Researcher: The surface this minibinder covers is mostly beta sheet, an exposed strand edge and the face beside it, on a methyltransferase type 11 domain-containing protein.

The target is: MNYPALLAQGNSFSKDTIDAVYARSALHLFDEEIDEFLTTTKILLKTGGYLMVQGKPNENYKIQRSREVNPNLCVNGDGRIRRLWNEENINKLVNKIGFKLVRLERTTEKWRNKDSHFISFIAQKI

The starting binder is: MLEELDLDDPDAPFILIIEHQFRNPEELKEMVEEIFDNGRSLRELYEFLKRRYGGAEIIMERVDGSDTDVFRIYIRPR

In silico complex, binder last:
Amino acid sequence: MNYPALLAQGNSFSKDTIDAVYARSALHLFDEEIDEFLTTTKILLKTGGYLMVQGKPNENYKIQRSREVNPNLCVNGDGRIRRLWNEENINKLVNKIGFKLVRLERTTEKWRNKDSHFISFIAQKI
Amino acid sequence: MLEELDLDDPDAPFILIIEHQFRNPEELKEMVEEIFDNGRSLRELYEFLKRRYGGAEIIMERVDGSDTDVFRIYIRPR
């Protein structure tokens, strides 16, 4: 089951009932799937509810450009796609769905001898 | 609990759907910011919620039919 199917499968979730959605490292997806995620999240969230996202920043991620089809996407060393974020594309996303950007921050976490760089934001449904 | 090392990986993907019966918009904002500030992995977030909302029922379940990337967390007052 994918995320948009939460609406189609009936009574698990209703329109305008959810307080918050937090997508952590979960949006390494093509543009169509991002649009489906945003549309579904907007429908599920109460007015005043929040969307939180954690993703990879564009400027700190190594990019191999052998097969890029989208400037916001790259392929990492394991062959999986990564979606890269910056202030510009975050603001475009937030404005597109009519939300208010509340907070944006960059962090670095160390785990198993590597640094993981993140960019994360909070947006509110208004 | 410690044998689930993927739960400690800050790059491990998940989506949380959070339901809480806040009566005050400021309390919701506080929770959102506390979650944002205090959980860098699924384990850290779950343990934080249990500590912060220990008087409430915390239910975490995998969304049926999904891959391993989507979870629901309910925070229900007792």

How do they meet?

Modeller: Every structure and outcome here is a prediction from a structural model, plausible but not verified by measurement. The binder's first strand pairs with the target's edge strand through backbone hydrogen bonds to Asp19, Ala20, Tyr22 and Arg24. Its first helix lies over target Tyr50, Met52 and Ile122, and the loop before its strand reaches target Trp111 and Phe118. Each mutant is made from and compared with the template, the best design so far.

Researcher: What does E33R/F36Y do in the first helix?

Modeller: Predicted affinity is about the same. Binder Tyr36 keeps the phenylalanine's contacts, including target Met52 and Ile122, and adds a hydrogen bond to the backbone of target Ser120. Binder position 33 only grazes target Arg103 with either charge. Binder Arg40 loses its salt bridge to target Glu109, which may offset the new bond.

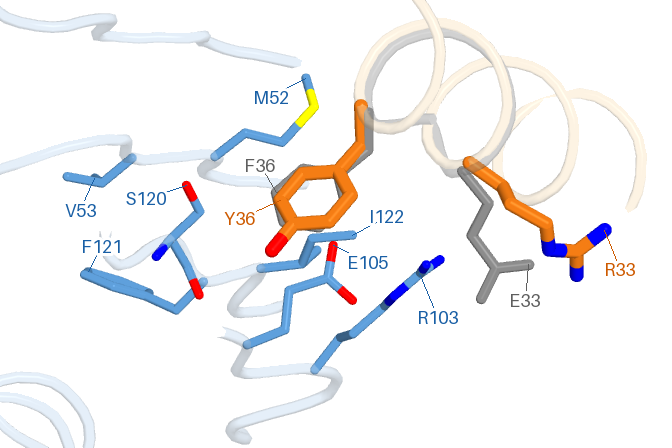
F36Y and E33R near target Met52, Arg103, Ser120 and Ile122, with old side chains gray, new ones orange and target residues blue. These views use one predicted model apiece and draw its polar contacts as dashes; some don't hold up in repeat predictions, and the text doesn't count them.

Researcher: And P13G/D64L, both in loops?

Modeller: Computed binding hardly moves. Binder Pro13 rests against target Ser25 and Ala26, while glycine only brushes them, so that packing seems dispensable. Binder position 64 stays at the fringe of the interface.

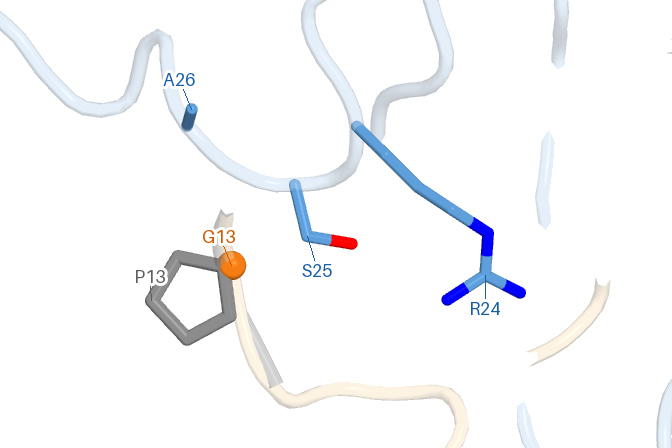
P13G beside target Arg24, Ser25 and Ala26.

Researcher: What about L28F/I35L in the first helix?

Modeller: The mutant matches the template in predicted affinity. Binder Phe28 keeps target Asp19 and Tyr50 and also reaches Ala20, but binder Leu35 largely withdraws from target Tyr22 and Met52. The gain and loss may cancel.

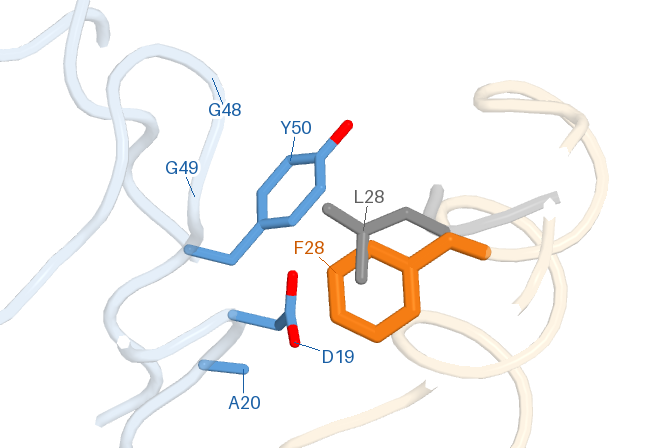
L28F with target Asp19, Ala20 and Tyr50.

Researcher: How does D9E/L28I fare?

Modeller: Computed binding stays level. Both edits conserve the side chain's chemistry and its partners: binder Glu9 still lies against target Trp111, and binder Ile28 against target Asp19 and Tyr50.

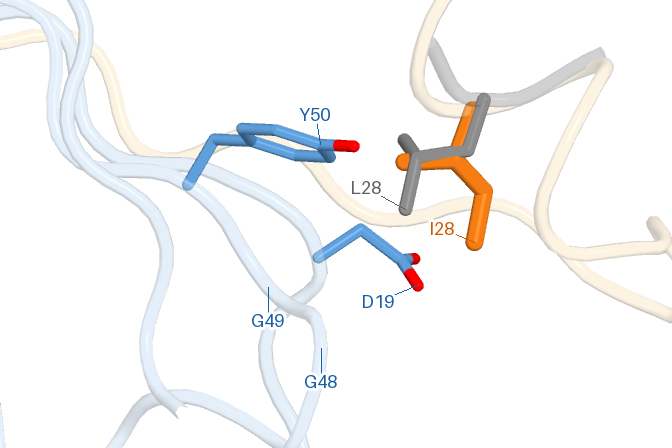
L28I with target Asp19 and Tyr50.

Researcher: D9L/D11K replaces acidic residues in the loop before the strand. What follows?

Modeller: There is little change in predicted affinity. Binder Leu9 lets go of target Trp111. Binder Asp11 has a salt bridge to target Lys56, whereas Lys11 pairs with target Glu109 and touches Trp111 and Phe118. With both charges nearby on the target, this loop apparently finds a partner either way.

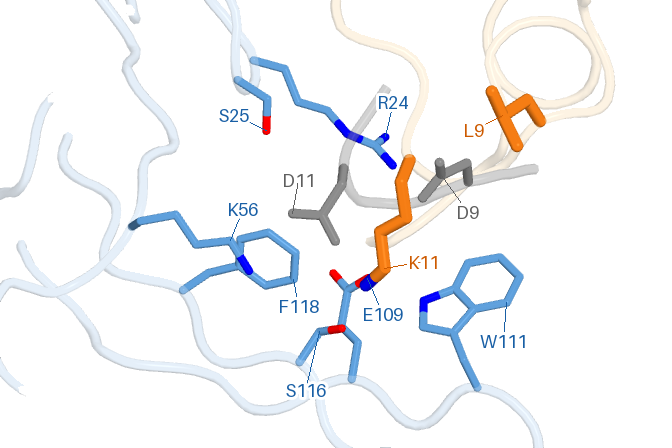
D11K and D9L among target Lys56, Glu109, Trp111 and Phe118.

Researcher: And E33S/D37E, back in the first helix?

Modeller: Computed binding is essentially unchanged. The longer binder Glu37 preserves the salt bridge to target Arg103 and no longer sits near the like charge of target Glu105, while binder Ser33 remains marginal. Any relief may be balanced by the helix losing some packing against target Tyr50 and Met52.

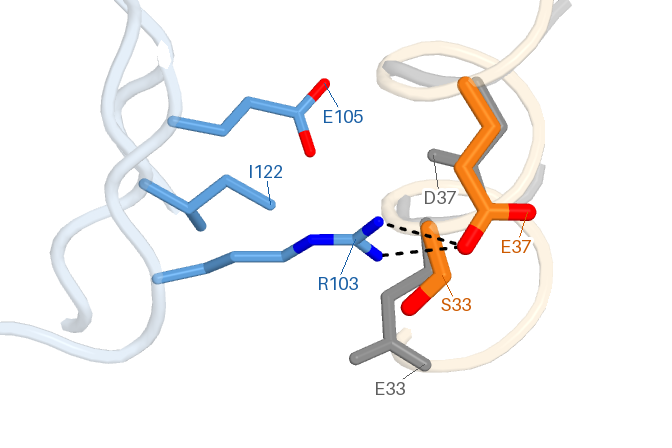
D37E and E33S near target Arg103, Glu105 and Ile122.

Researcher: What comes of P13S/I15L?

Modeller: Predicted affinity holds steady. Binder Ser13 gives up packing on target Ala26 but hydrogen bonds to the backbone of target Ser25. On the strand, binder Leu15 keeps target Ala23 and trades Tyr3 and Ala26 for Leu7 and Phe37, seemingly an even exchange of hydrophobic contacts.

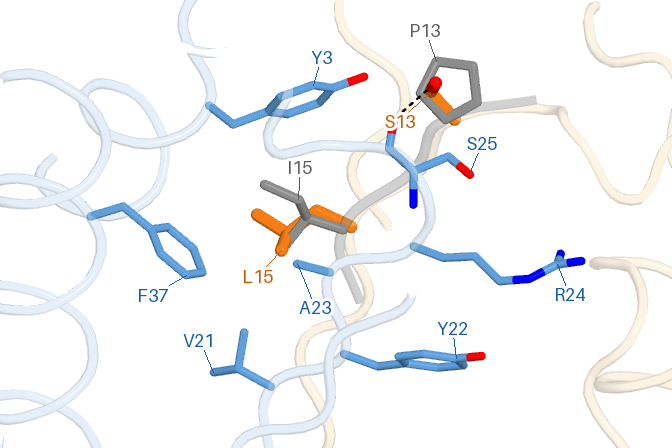
I15L and P13S with target Tyr3, Ala23, Ser25 and Phe37.

Researcher: And P13G/D37S?

Modeller: It makes no real difference to computed binding. Binder Gly13 again loosens contact with target Ser25 and Ala26. Binder Ser37 loses both the attraction to target Arg103 and the repulsion from target Glu105, which may roughly cancel.

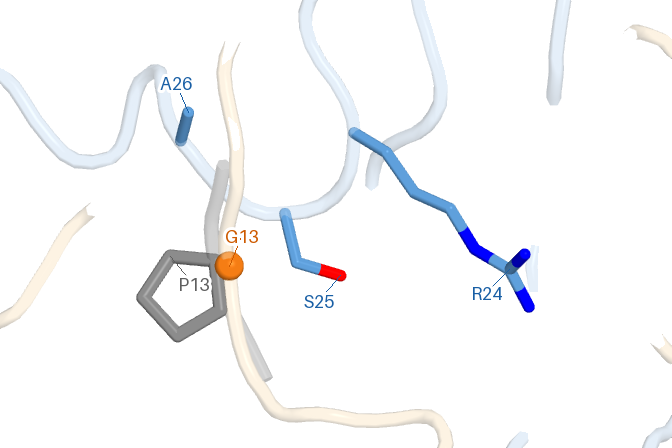
P13G next to target Arg24, Ser25 and Ala26.

Researcher: What does L5V/I17V do?

Modeller: Predicted affinity stays about where it is. Binder loop position 5 has no lasting contact with the target either way. On the strand, binder Val17 still reaches target Phe13 and Ile18, so isoleucine's extra carbon appears unnecessary.

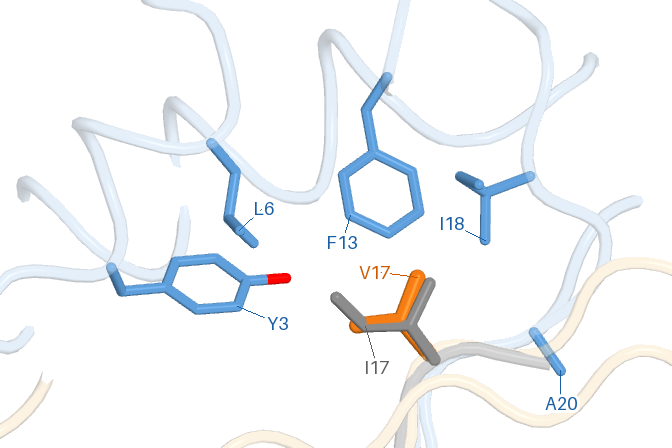
I17V with target Phe13 and Ile18.

Researcher: How about L16V/V63E?

Modeller: Computed binding is similar, so the starting design remains the template. Binder Val16 keeps its backbone pairing with target Tyr22 but loses the leucine's packing against it. In a loop, binder Glu63 settles against target Leu6, which the valine only skims.

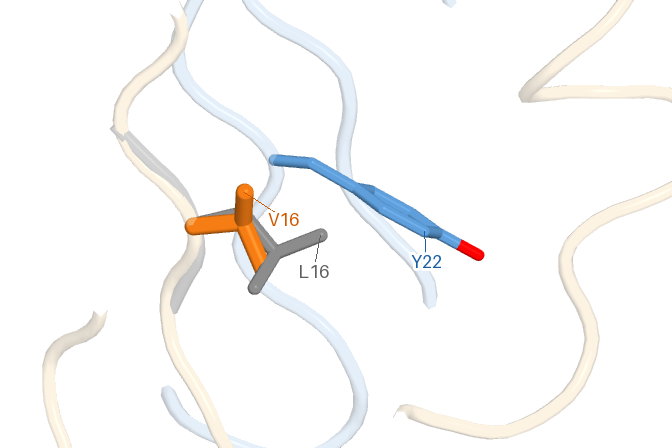
L16V beside target Tyr22.

Researcher: And I18Q/V32F, in the strand and helix?

Modeller: Predicted affinity is lower. Binder Gln18 keeps the backbone bonds to target Asp19 and Ala20, but puts a polar amide where a hydrophobic side chain sits in the template. Binder Phe32 keeps target Tyr50 and Met52, gains Ala20 and loses Ile122. The ring may be too bulky between helix and sheet, though either edit could be responsible.

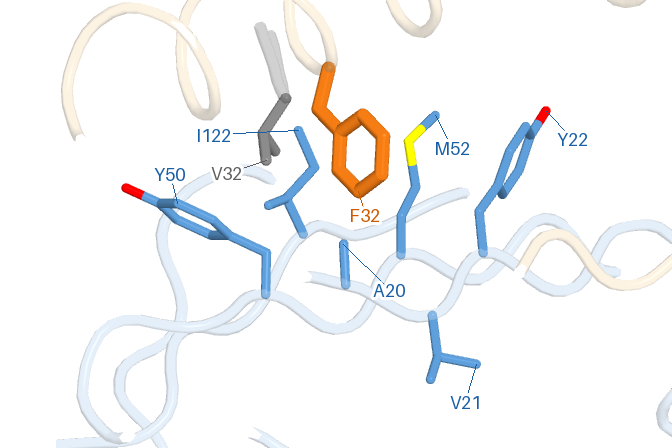
V32F among target Ala20, Tyr50, Met52 and Ile122.

Researcher: What about L16V/F36L?

Modeller: Computed binding goes up, and this mutant becomes the template. Binder Val16 again keeps only its backbone pairing with target Tyr22. Binder Leu36 retains target Ser120 and Ile122, leaves Met52, Arg103, Glu105 and Phe121, and now touches Tyr22, as does binder Phe14. Perhaps leucine fits this face better, or uses room beside target Tyr22 that valine frees. L16V brings no predicted gain alongside V63E, which hints at position 36 or the pairing, but neither edit appears alone.

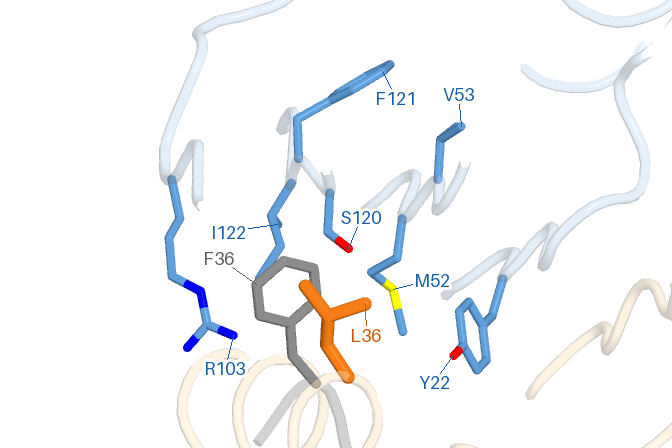
F36L with target Tyr22, Met52, Ser120 and Ile122.

Researcher: How does D9S/I18L compare?

Modeller: Predicted affinity is on a par with the new template, so neither edit is kept. Binder Ser9 still touches target Trp111. Binder Leu18 preserves the isoleucine's strand pairing and packing on target Ala20, as suits a similarly hydrophobic side chain.

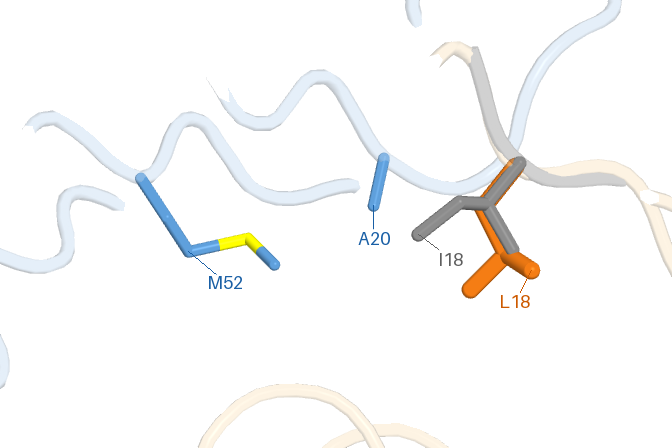
I18L near target Ala20 and Met52.

Researcher: And D11E/H20V?

Modeller: This mutant has higher predicted affinity, and both edits join the template. Binder Glu11 keeps the salt bridge to target Lys56 and packs against target Phe118, which Asp11 does not in the preceding template. At the strand's end, binder Val20 keeps the backbone hydrogen bond to target Asp19 without the histidine's packing. Glutamate's reach may help, as may valine's preference for strands, but their shares cannot be separated.

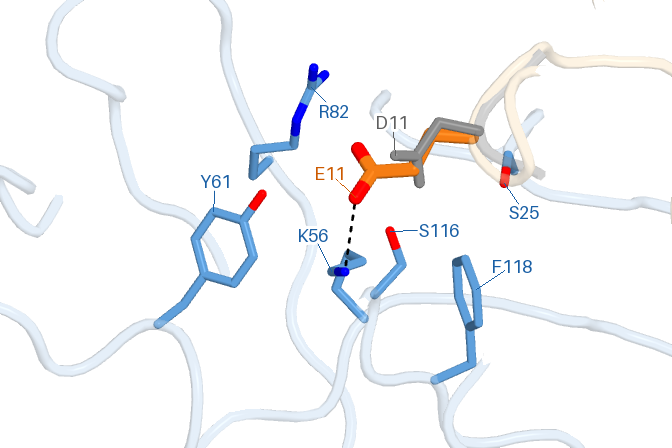
D11E with target Lys56, Ser116 and Phe118.

Researcher: What does I15L/D37F do?

Modeller: Computed binding goes down. The binder's new Phe37 spreads over target Arg103, Glu105, Ser120 and Ile122, but forfeits the aspartate's salt bridge, although binder Glu33 now pairs with that arginine. Binder Leu15 exchanges target Ala23 and Ala26 for Val21. Earlier mutants tolerate both Leu15 and loss of that bridge, so a bulky nonpolar ring among charged residues is a possible cause, though unproven.

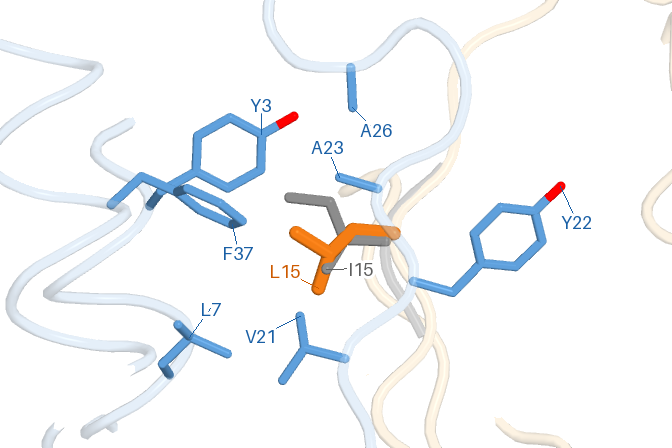
I15L among target Tyr3, Val21, Ala23, Ala26 and Phe37.

Researcher: How about D8K/V32Y?

Modeller: Predicted affinity is lower than the template's. In the loop, binder Lys8 leans on target Trp111 in place of a backbone hydrogen bond. Binder Tyr32 gains target Ala20 and loses Ile122, just as phenylalanine does. That recurring shift suggests the site prefers a small side chain, although each aromatic comes with another edit.

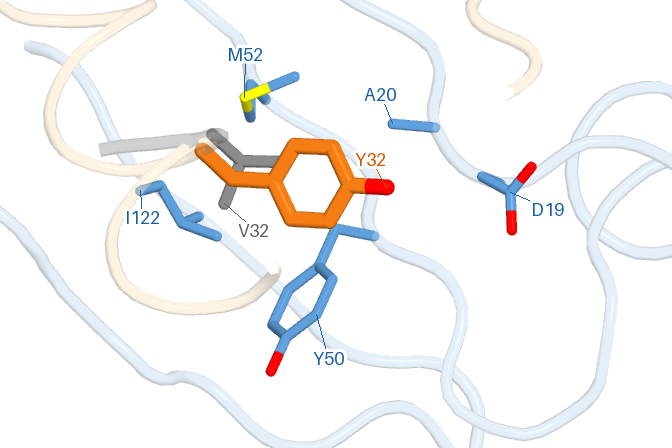
V32Y with target Ala20, Tyr50, Met52 and Ile122.

Researcher: And the neighbouring edits L36Y/D37S?

Modeller: With these, computed binding goes down. Binder Tyr36 hydrogen bonds to the backbone of target Glu105 and Ser120 but lacks the leucine's contact with target Tyr22. Binder Ser37 loses the salt bridge to target Arg103. Both residues are tolerated in mutants of the starting design, where tyrosine replaces phenylalanine, so the cost here may lie in giving up leucine's fit.

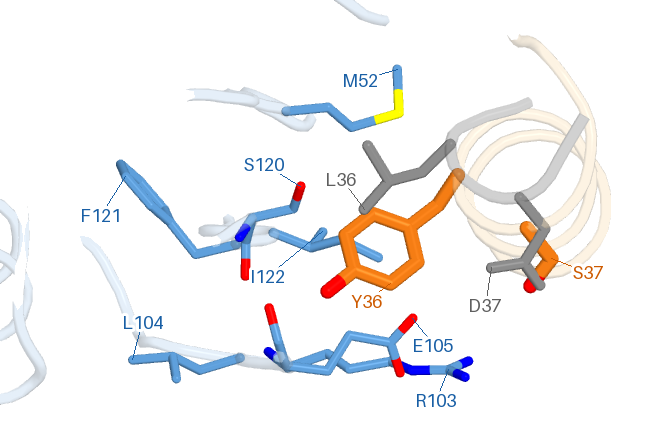
L36Y and D37S near target Arg103, Glu105, Ser120 and Ile122.

Researcher: What comes of I15V/V16E on the strand?

Modeller: Predicted affinity is lower, and the template stands. Binder Val15 holds only target Ala23, losing Tyr3, Ala26 and Phe37. Binder Glu16 keeps the backbone pairing and lies against target Tyr22, but brings a charge to a largely hydrophobic seam. Lost packing, partial burial of that charge, or both could explain it.

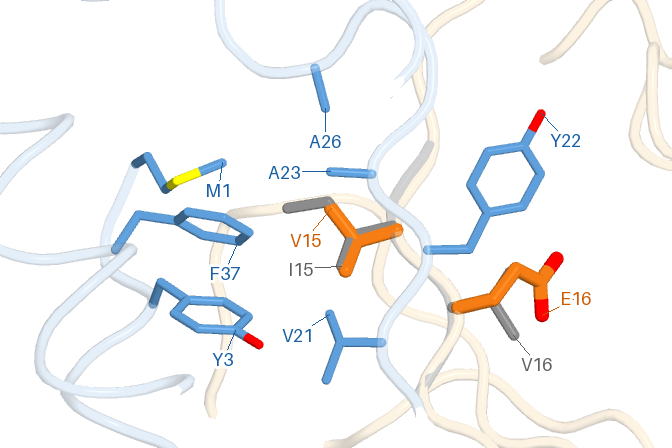
I15V and V16E with target Tyr3, Tyr22, Ala23, Ala26 and Phe37.

Researcher: Which design is best overall?

Modeller: The template carrying D11E/L16V/H20V/F36L, whose predicted affinity is far higher than the starting binder's and whose interface is modelled with confidence.

Its sequence is: MLEELDLDDPEAPFIVIIEVQFRNPEELKEMVEEILDNGRSLRELYEFLKRRYGGAEIIMERVDGSDTDVFRIYIRPR

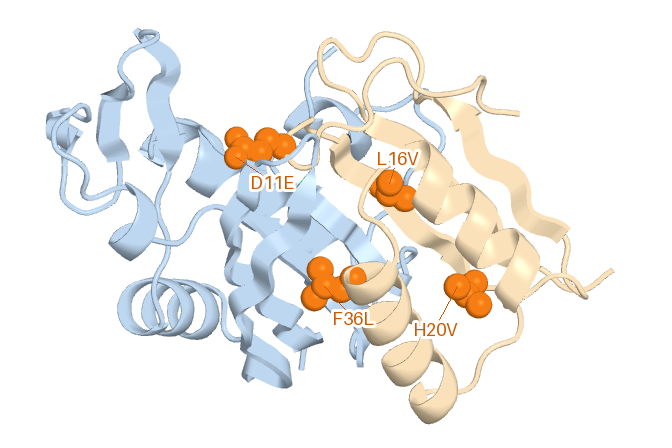
The final complex, with the target pale blue, the binder pale orange and side chains that differ from the start as orange spheres.

Researcher: So what does this target want from a binder?

Modeller: The predictions favor a strand, binder positions 14 to 20, hydrogen bonded through its backbone to the target's edge from Asp19 to Arg24. Hydrophobic side chains suit it: one large enough at binder position 15 to reach target Tyr3 or Phe37, valine at binder positions 16 and 20, and aliphatic residues at 17 and 18.

On the helix, they favor compact binder Val32 over target Tyr50, Met52 and Ile122, and binder Leu36 against target Tyr22, Ser120 and Ile122. Around this core, binder Pro10 rests on target Trp111 and Phe118, binder Glu11 pairs with target Lys56, and binder Asp37 with target Arg103. Binder positions 9, 13 and 33 appear permissive.

The cautions are inferences, since the edits come in pairs. In the binder, the predictions argue against aromatic rings at 32 and 37, a return to one at 36, a charge at 16, a polar side chain at 18, and shortening 15.